# Reading a minibinder interface, mutant by mutant

A tryptophan, its broad aromatic ring carried on a strand, is the landmark of this site on a bacterial glyoxalase/bleomycin resistance protein/dioxygenase. The binder is a helical minibinder of 67 residues. All structures and binding outcomes here come from computer prediction, and none is measured.

Target sequence: MSRWKPHVAINVRNLEQSVKFYQNLFGVEPVRVRRGYAKFDVELPPLNFALNEHPYSEVGALNHLGLQVSSTEEVLAAKRRLQEAGLATFDDMNTTCCYALQDKIWVTDPNGIRWEVFVVLDQEDDRVPDKQKILVEQPAVACCTACEKHSPLANE

Starting binder: SNFIEYFEKKLKKNPKLRKQAESLLETVKLIPGDMDDEEYEHMLIIKAMVILAAQAEKNGTLDKLFN

Predicted complex (target, then binder):
């Protein structure tokens, strides 16, 4: 059993079409489907895979990458290893993202690709989001997209 | 599974795809601190999928990715 699980989030122009394609590719049904969003939990290879619908593909297909770990201690240990290697990290601890309470950090690799390292602490049933997302607003989706707004080096 | 077998064959037949996937894994090894051969190969397979899927999505050819 893997100590960690890769995470991939991609932007697609047609969610329904992509869900059908990835269901066939992975051989499993999505574990979560919302407006503009779908998530697969693949066992072999271990993979947390998310689709975010963007009718106009302004930023390209890759939304972000990540690694799902099993504890907050593993998130913090990864943070230490990344900082020891000279990479800047950004904390987003105890946050609600993708309809789940998470502890996470963000790091940008030398190629400009953003990675999240995260653990899921509590998954949504029918709960109210922590980030001022109220049921009467237009919550639609924006899960993984909304989580990536911070850059520690952007304030030049 | 069909996913693993498919991309294992793709990587075997396409050294440029493998090298491209390998170059994208430099940072990810730091996150777990260690990665055995099976974990590494799984990551290569996943990255190969991401590379091909991103190209297919950009070109509108997703249905042809898997023939």
């Amino acid at each position: 059993m893997s100590r960690w699980k890769p995470h991939v989030a991609i932007n697609v122009r047609n969610l329904e079409q992509s869900v059908k394609f990835y269901q066939n590719l992975f051989g499993v049904e999505p574990v979560r489907v919302r407006r503009g969003y779908a998530k697969f939990d693949v066992e072999l290879p271990p993979l947390n895979f998310a689709l975010n619908e963007h009718p106009y593909s302004e930023v390209g297909a890759l939304n972000h990458l990540g690694l799902q770990v099993s504890s907050t201690e593993e998130v913090l240990a990864a943070k230490r290893r990344l900082q020891e290697a000279g990479l800047a990290t950004f904390d987003d601890m105890n946050t609600t993202c993708c309809y789940a309470l998470q502890d996470k950090i963000w790091v940008t690799d030398p190629n400009g690709i953003r990675w999240e390292v995260f653990v899921v602490l509590d998954q949504e049933d029918d709960r109210v989001p922590d980030k001022q997302k109220i049921l009467v607003e237009q919550p639609a989706v924006a899960c993984c997209t909304a989580c990536e707004k911070h850059s520690p080096l952007a304030n030049e | 599974s069909n996913f693993i077998e498919y991309f294992e064959k793709k990587l075997k037949k396409n050294p440029k795809l493998r090298k491209q996937a390998e170059s994208l894994l430099e940072t990810v090894k730091l996150i777990p601190g260690d990665m055995d051969d099976e974990e590494y190969e799984h990551m290569l397979i996943i990255k190969a999928m991401v590379i091909l899927a991103a190209q297919a999505e950009k070109n509108g050819t997703l249905d042809k990715l898997f023939n």

That tryptophan is target W115, met at the start by the binder's second helix. The first helix lies against target L25, F26 and P45, the third runs from target W4 to R13, and the tail rests near target F21. Mutations always refer to the binder. Each mutant is compared with the baseline, the best design so far.

## 1. I4W/H42F

True or false: compared with the starting baseline, I4W/H42F changes predicted binding very little.

Prediction: False; binding deteriorates.

Binder I4, in the first helix, touches target L44 and P45, and binder H42, in the third, also meets P45. Two larger aromatic groups may crowd this loop, but the mutant cannot be placed reliably on the target, so its contacts are unknown. Both mutations are dropped.

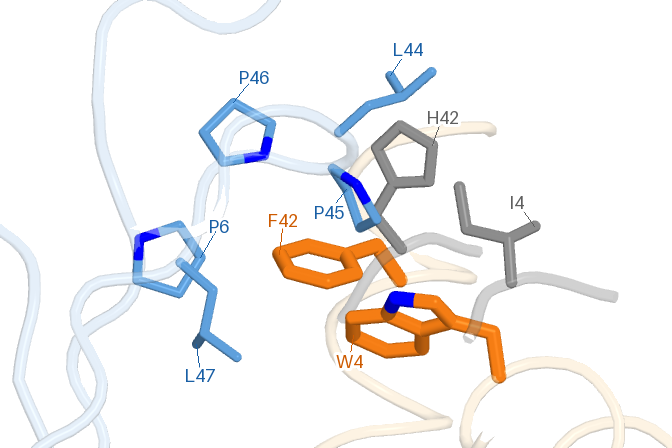
I4W/H42F near target L44, P45 and P46, with old side chains gray, new ones orange and target residues blue. Each close-up shows one of several predicted models, with close polar atoms joined by dashes; a bond that most other predictions lack is treated as absent in the text.

## 2. K47L

Assume K47L is introduced. Is binding predicted to drop?

Prediction: No, it rises greatly.

Binder K47, in the third helix, lies against target L65. Leucine only grazes L65 and W115, so the likely benefit is removing a charge from greasy surroundings. Elsewhere, binder V50 reaches target L62 and L65, and binder S23 gains a hydrogen bond to target N111. K47L enters the baseline.

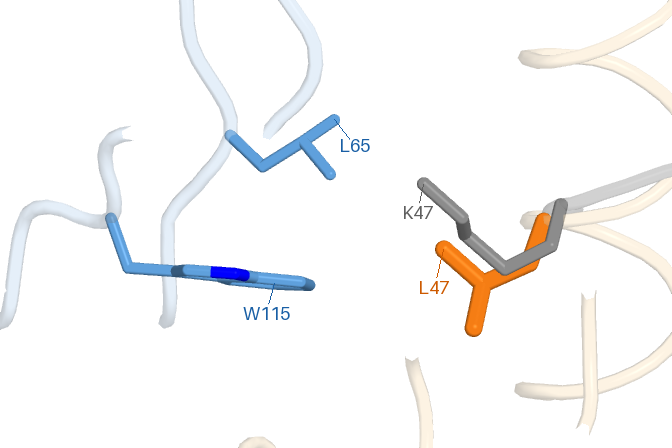
K47L beside target L65 and W115.

## 3. F7G/L47T

Is F7G/L47T predicted to be deleterious to binding?

Prediction: Yes, severely so.

Binder F7, in the first helix, touches target L25, while binder L47 brushes target L65 and W115. Neither replacement holds a steady contact. Glycine tends to loosen helices, and threonine is short and polar for this hydrophobic spot, so either could contribute. The baseline stands.

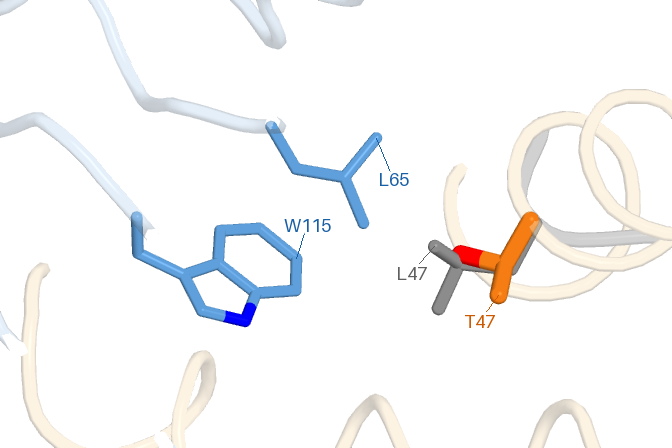
L47T beside target L65 and W115.

## 4. V50W/E57W

Is predicted binding diminished in the V50W/E57W mutant?

Prediction: Yes, greatly diminished.

In the binder's third helix, W50 meets the same target residues as valine: V8, L62 and L65. Binder W57 spreads over target N11, V12, R13, G60 and A61, but lacks glutamate's hydrogen bond to the R13 backbone. Crowding or the lost polar contact could explain the result. Neither mutation is kept.

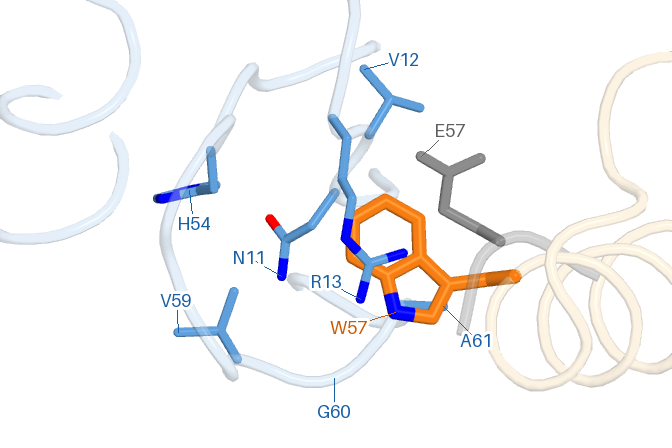
E57W among target N11, V12, R13, G60 and A61.

## 5. H42E/V50A

True or false: H42E/V50A changes predicted binding very little.

Prediction: False; binding improves.

Binder E42 touches target P45 just as histidine does. Binder A50 keeps target V8 but gives up valine's contacts with L62 and L65, while binder I31 newly reaches target A78. A smaller side chain may let the helix settle better, though this pair cannot show which mutation helps. Both join the baseline.

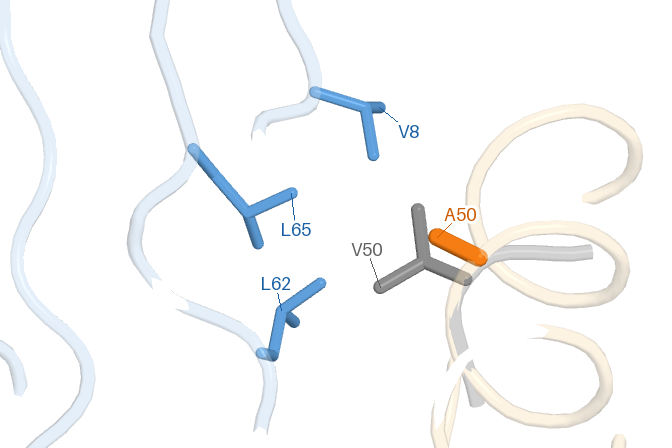
V50A facing target V8, L62 and L65.

## 6. A50K/A53P

Assume A50K/A53P is introduced. Is binding predicted to drop?

Prediction: Yes, it drops steeply.

Binder A50 and A53 present methyl groups to target V8 and Y22, respectively. The mutant yields no trustworthy bound structure. Lysine would bring a long, charged chain into a hydrophobic patch, and proline would interrupt the third helix's backbone hydrogen bonds; either might suffice. Both alanines stay.

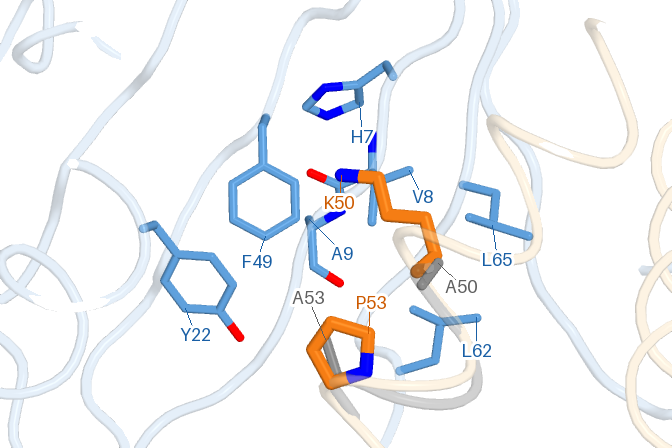
A50K/A53P laid onto the earlier design's pose, near target V8, Y22, L62 and L65.

## 7. E39I/E57D

Is E39I/E57D predicted to be deleterious to binding?

Prediction: Yes, deleterious.

Binder E39, early in the third helix, lies along target W4, whereas isoleucine merely skims R3. In this baseline, binder E57 touches target V12 and hydrogen-bonds to S18 and Y22. The shorter aspartate bonds to the R13 backbone instead. Glutamate's reach may matter at either position, and both glutamates are retained.

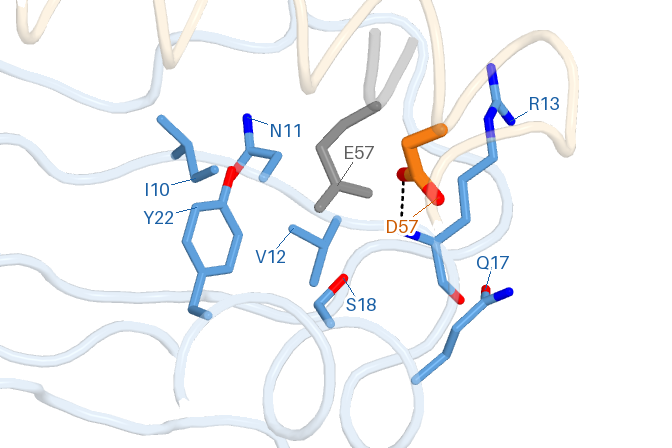
E57D near target V12, R13, S18 and Y22.

## 8. L24K/F66W

Is predicted binding diminished in the L24K/F66W mutant?

Prediction: Yes, diminished.

Binder L24, in the second helix, rests on target I113. Lysine makes only glancing contact with target L62, L65, D109, I113 and W115, forming no salt bridge. In the tail, binder W66 keeps phenylalanine's partners, target F21 and L25. A charge among hydrophobic residues is a plausible cost, but the larger ring may also contribute. The baseline is unchanged.

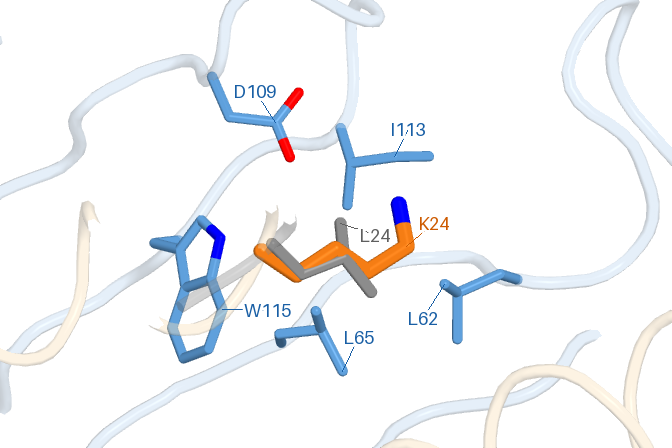
L24K among target L62, L65, D109, I113 and W115.

## 9. L24H

True or false: L24H changes predicted binding very little.

Prediction: True.

Like leucine, binder H24 touches target I113, and it adds contact with N111 and a hydrogen bond to D109. A polar group thus seems tolerable here when it finds a partner, although the new bond may only repay the cost of shedding water. Leucine stays.

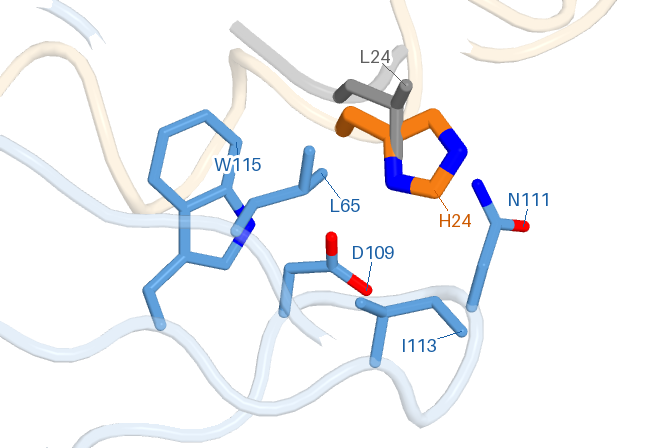
L24H beside target D109, N111 and I113.

## 10. L30M/L62F

Assume L30M/L62F is introduced. Is binding predicted to drop?

Prediction: Yes, it drops.

Binder position 30, in the second helix, keeps its backbone hydrogen bond to target R81, but methionine touches A85 in place of L82. In the tail, binder L62 meets target S18, F21 and Y22; phenylalanine keeps only F21. Binder E57 also loses its bonds to target S18 and Y22. Leucine's branched shape may fit better at either site, and both leucines remain.

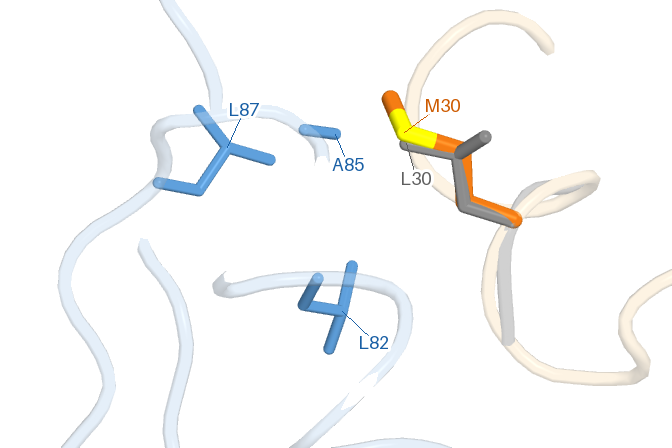
L30M near target L82, A85 and L87.

## 11. S1A/A54G

Is S1A/A54G predicted to be deleterious to binding?

Prediction: Yes, deleterious.

At the binder's N-terminus, S1 hydrogen-bonds to the backbone of target N24 and L25, while alanine makes no lasting contact. In the third helix, binder A54 sits against target A61 and L62, while glycine scarcely reaches I10 and A61. Losing the hydroxyl, the methyl or some helix stability could be responsible. Neither mutation is adopted.

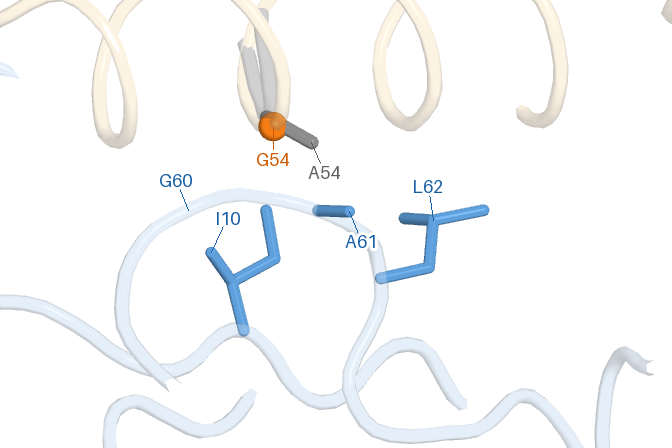
A54G near target I10, A61 and L62.

## 12. A50V

Is predicted binding diminished in the A50V mutant?

Prediction: Yes, diminished.

This reversal isolates one mutation from mutant 5 and shows that alanine is favored over valine. Binder V50 keeps target V8 and adds L62, but binder A54 loses its contact with that same leucine. The extra bulk may prop the helix away, which would also fit the tryptophan and lysine mutants here. A50 stays.

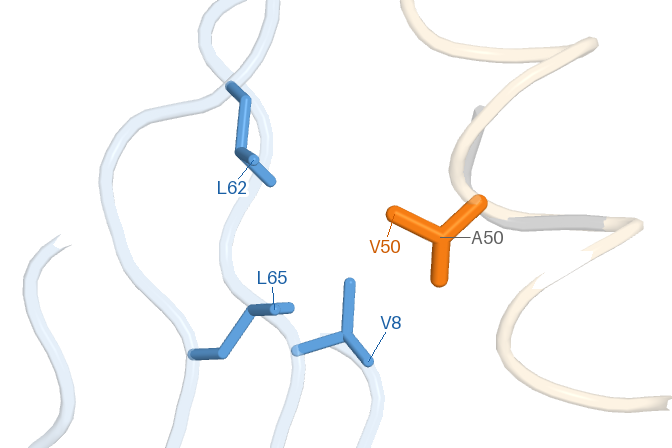
A50V facing target V8, L62 and L65.

## 13. F7I

True or false: F7I changes predicted binding very little.

Prediction: True.

In this baseline, binder F7 only brushes target L25, and isoleucine has no consistent target contact. The ring therefore appears to add little to the interface. That suggests mutant 3 suffers from glycine's flexibility or from L47T, more than from losing this contact. F7I is not carried forward.

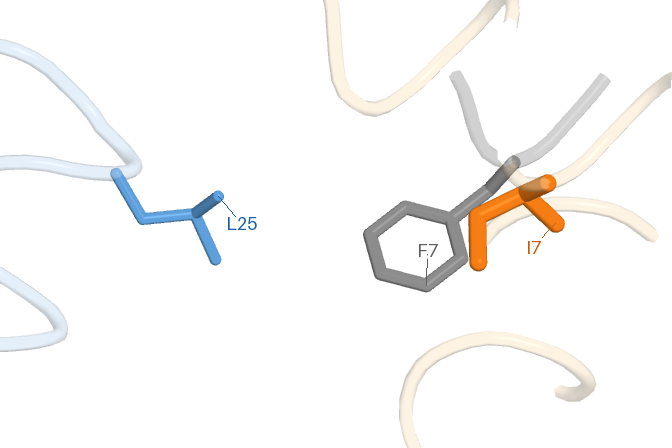
F7I near target L25.

## 14. I31M/K58A

Assume I31M/K58A is introduced. Is binding predicted to drop?

Prediction: No, it stays about level.

Binder I31, in the second helix, nestles among target L67, A78, L82 and V117. Methionine trades A78 for W115 and preserves the backbone hydrogen bond to R81, so this hydrophobic patch seems to accept either shape. Binder position 58 hardly reaches target R13 as lysine or alanine. The baseline holds.

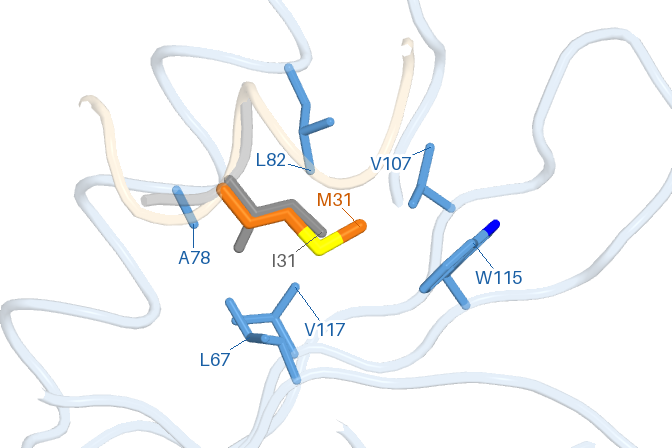
I31M among target L67, A78, L82, W115 and V117.

## 15. F3W/P32V

Is F3W/P32V predicted to be deleterious to binding?

Prediction: No; it is advantageous.

In the first helix, binder W3 keeps phenylalanine's contacts with target L25, F26 and P45 but loses V42. Binder V32 touches target W4 as proline does. Elsewhere, binder L24 and T27 gain target W115, and binder L30 gains A85. A broader ring or a reseated second helix might help, but the contacts do not single out either mutation. Both enter the baseline.

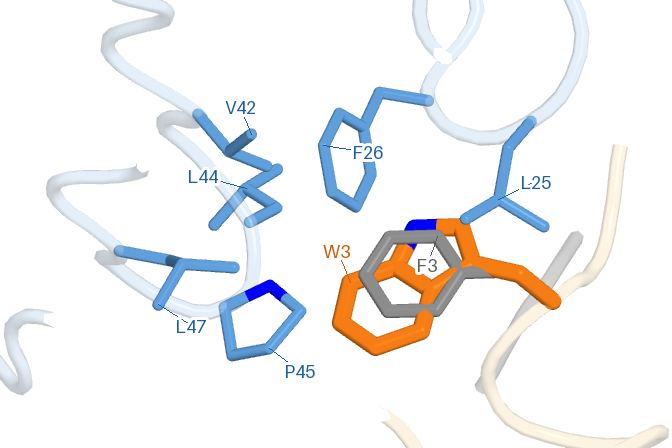
F3W near target L25, F26, V42 and P45.

## 16. A54L

Is predicted binding diminished in the A54L mutant?

Prediction: Yes, diminished.

Binder L54 keeps alanine's contacts with target A61 and L62 and adds I10, but neighboring binder A53 loses target Y22. As at position 50, a bigger side chain may wedge the helix outward. Together with the glycine mutant, this suggests a methyl group suits the space. A54 stays.

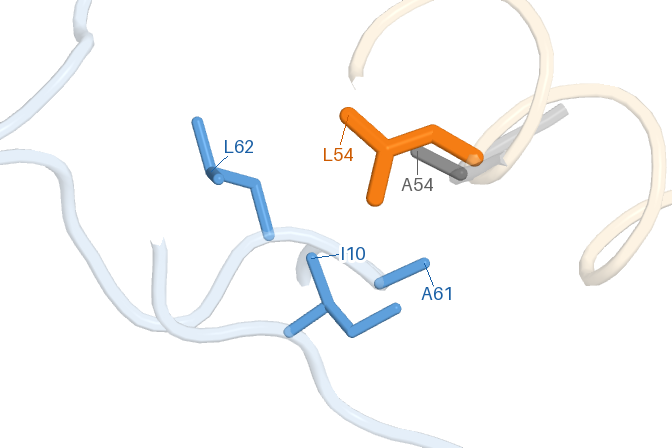
A54L beside target I10, A61 and L62.

## 17. E42A

True or false: E42A changes predicted binding very little.

Prediction: True.

Binder E42 lies against target P45, which alanine only just reaches. Neither that contact nor the negative charge seems important, consistent with V50A supplying much of the gain in mutant 5. E42 is retained.

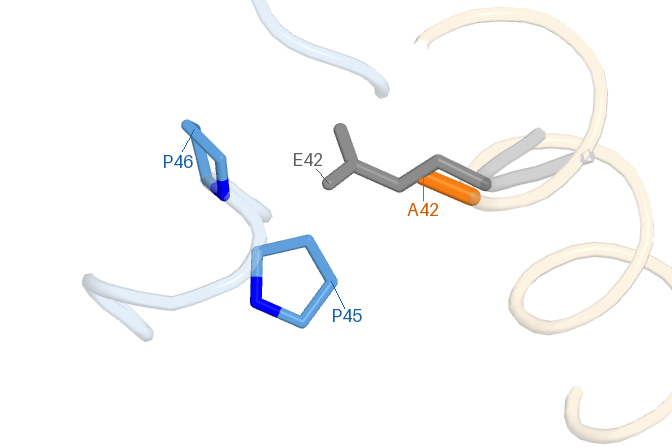
E42A beside target P45 and P46.

## The resulting design

The best design is mutant 15, carrying F3W/P32V/H42E/K47L/V50A. It is predicted to bind far better than the starting design, with a confidently modelled interface.

Final binder: SNWIEYFEKKLKKNPKLRKQAESLLETVKLIVGDMDDEEYEEMLIILAMAILAAQAEKNGTLDKLFN

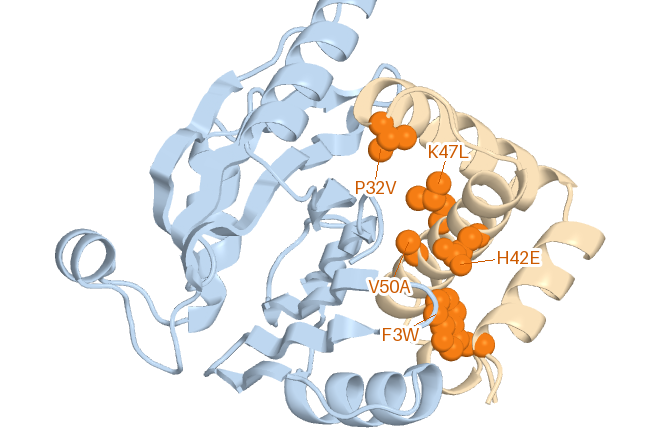
The final complex, with the target pale blue, the binder pale orange and side chains that differ from the start shown as orange spheres.

## What this target wants

The predictions favor a largely hydrophobic binding face. Binder L24, V28, L30 and I31 cover the region around target L67, L82, I113 and W115, with histidine tolerated at 24 and methionine apparently so at 31. Binder position 47, near target L65, does much better with leucine than lysine. Binder W3 covers target L25, F26 and P45, and binder V32 meets target W4, though these two are supported only as a pair.

Along the third helix, binder M43, I46 and M49 supply nonpolar contacts, untested by mutation, while the predictions favor alanine at 50 and 54. Paired mutants also support keeping binder E57, which hydrogen-bonds near target R13, and binder L62 and F66 against target F21. Binder positions 7, 42 and 58 appear less demanding.

The predictions argue against bulk at binder positions 50 and 54 and lysine at 47. Less certainly, they disfavor lysine at 24 or 50, paired aromatics at 4 and 42, and introducing glycine or proline into the helices. Close fit appears to matter more than touching additional target residues.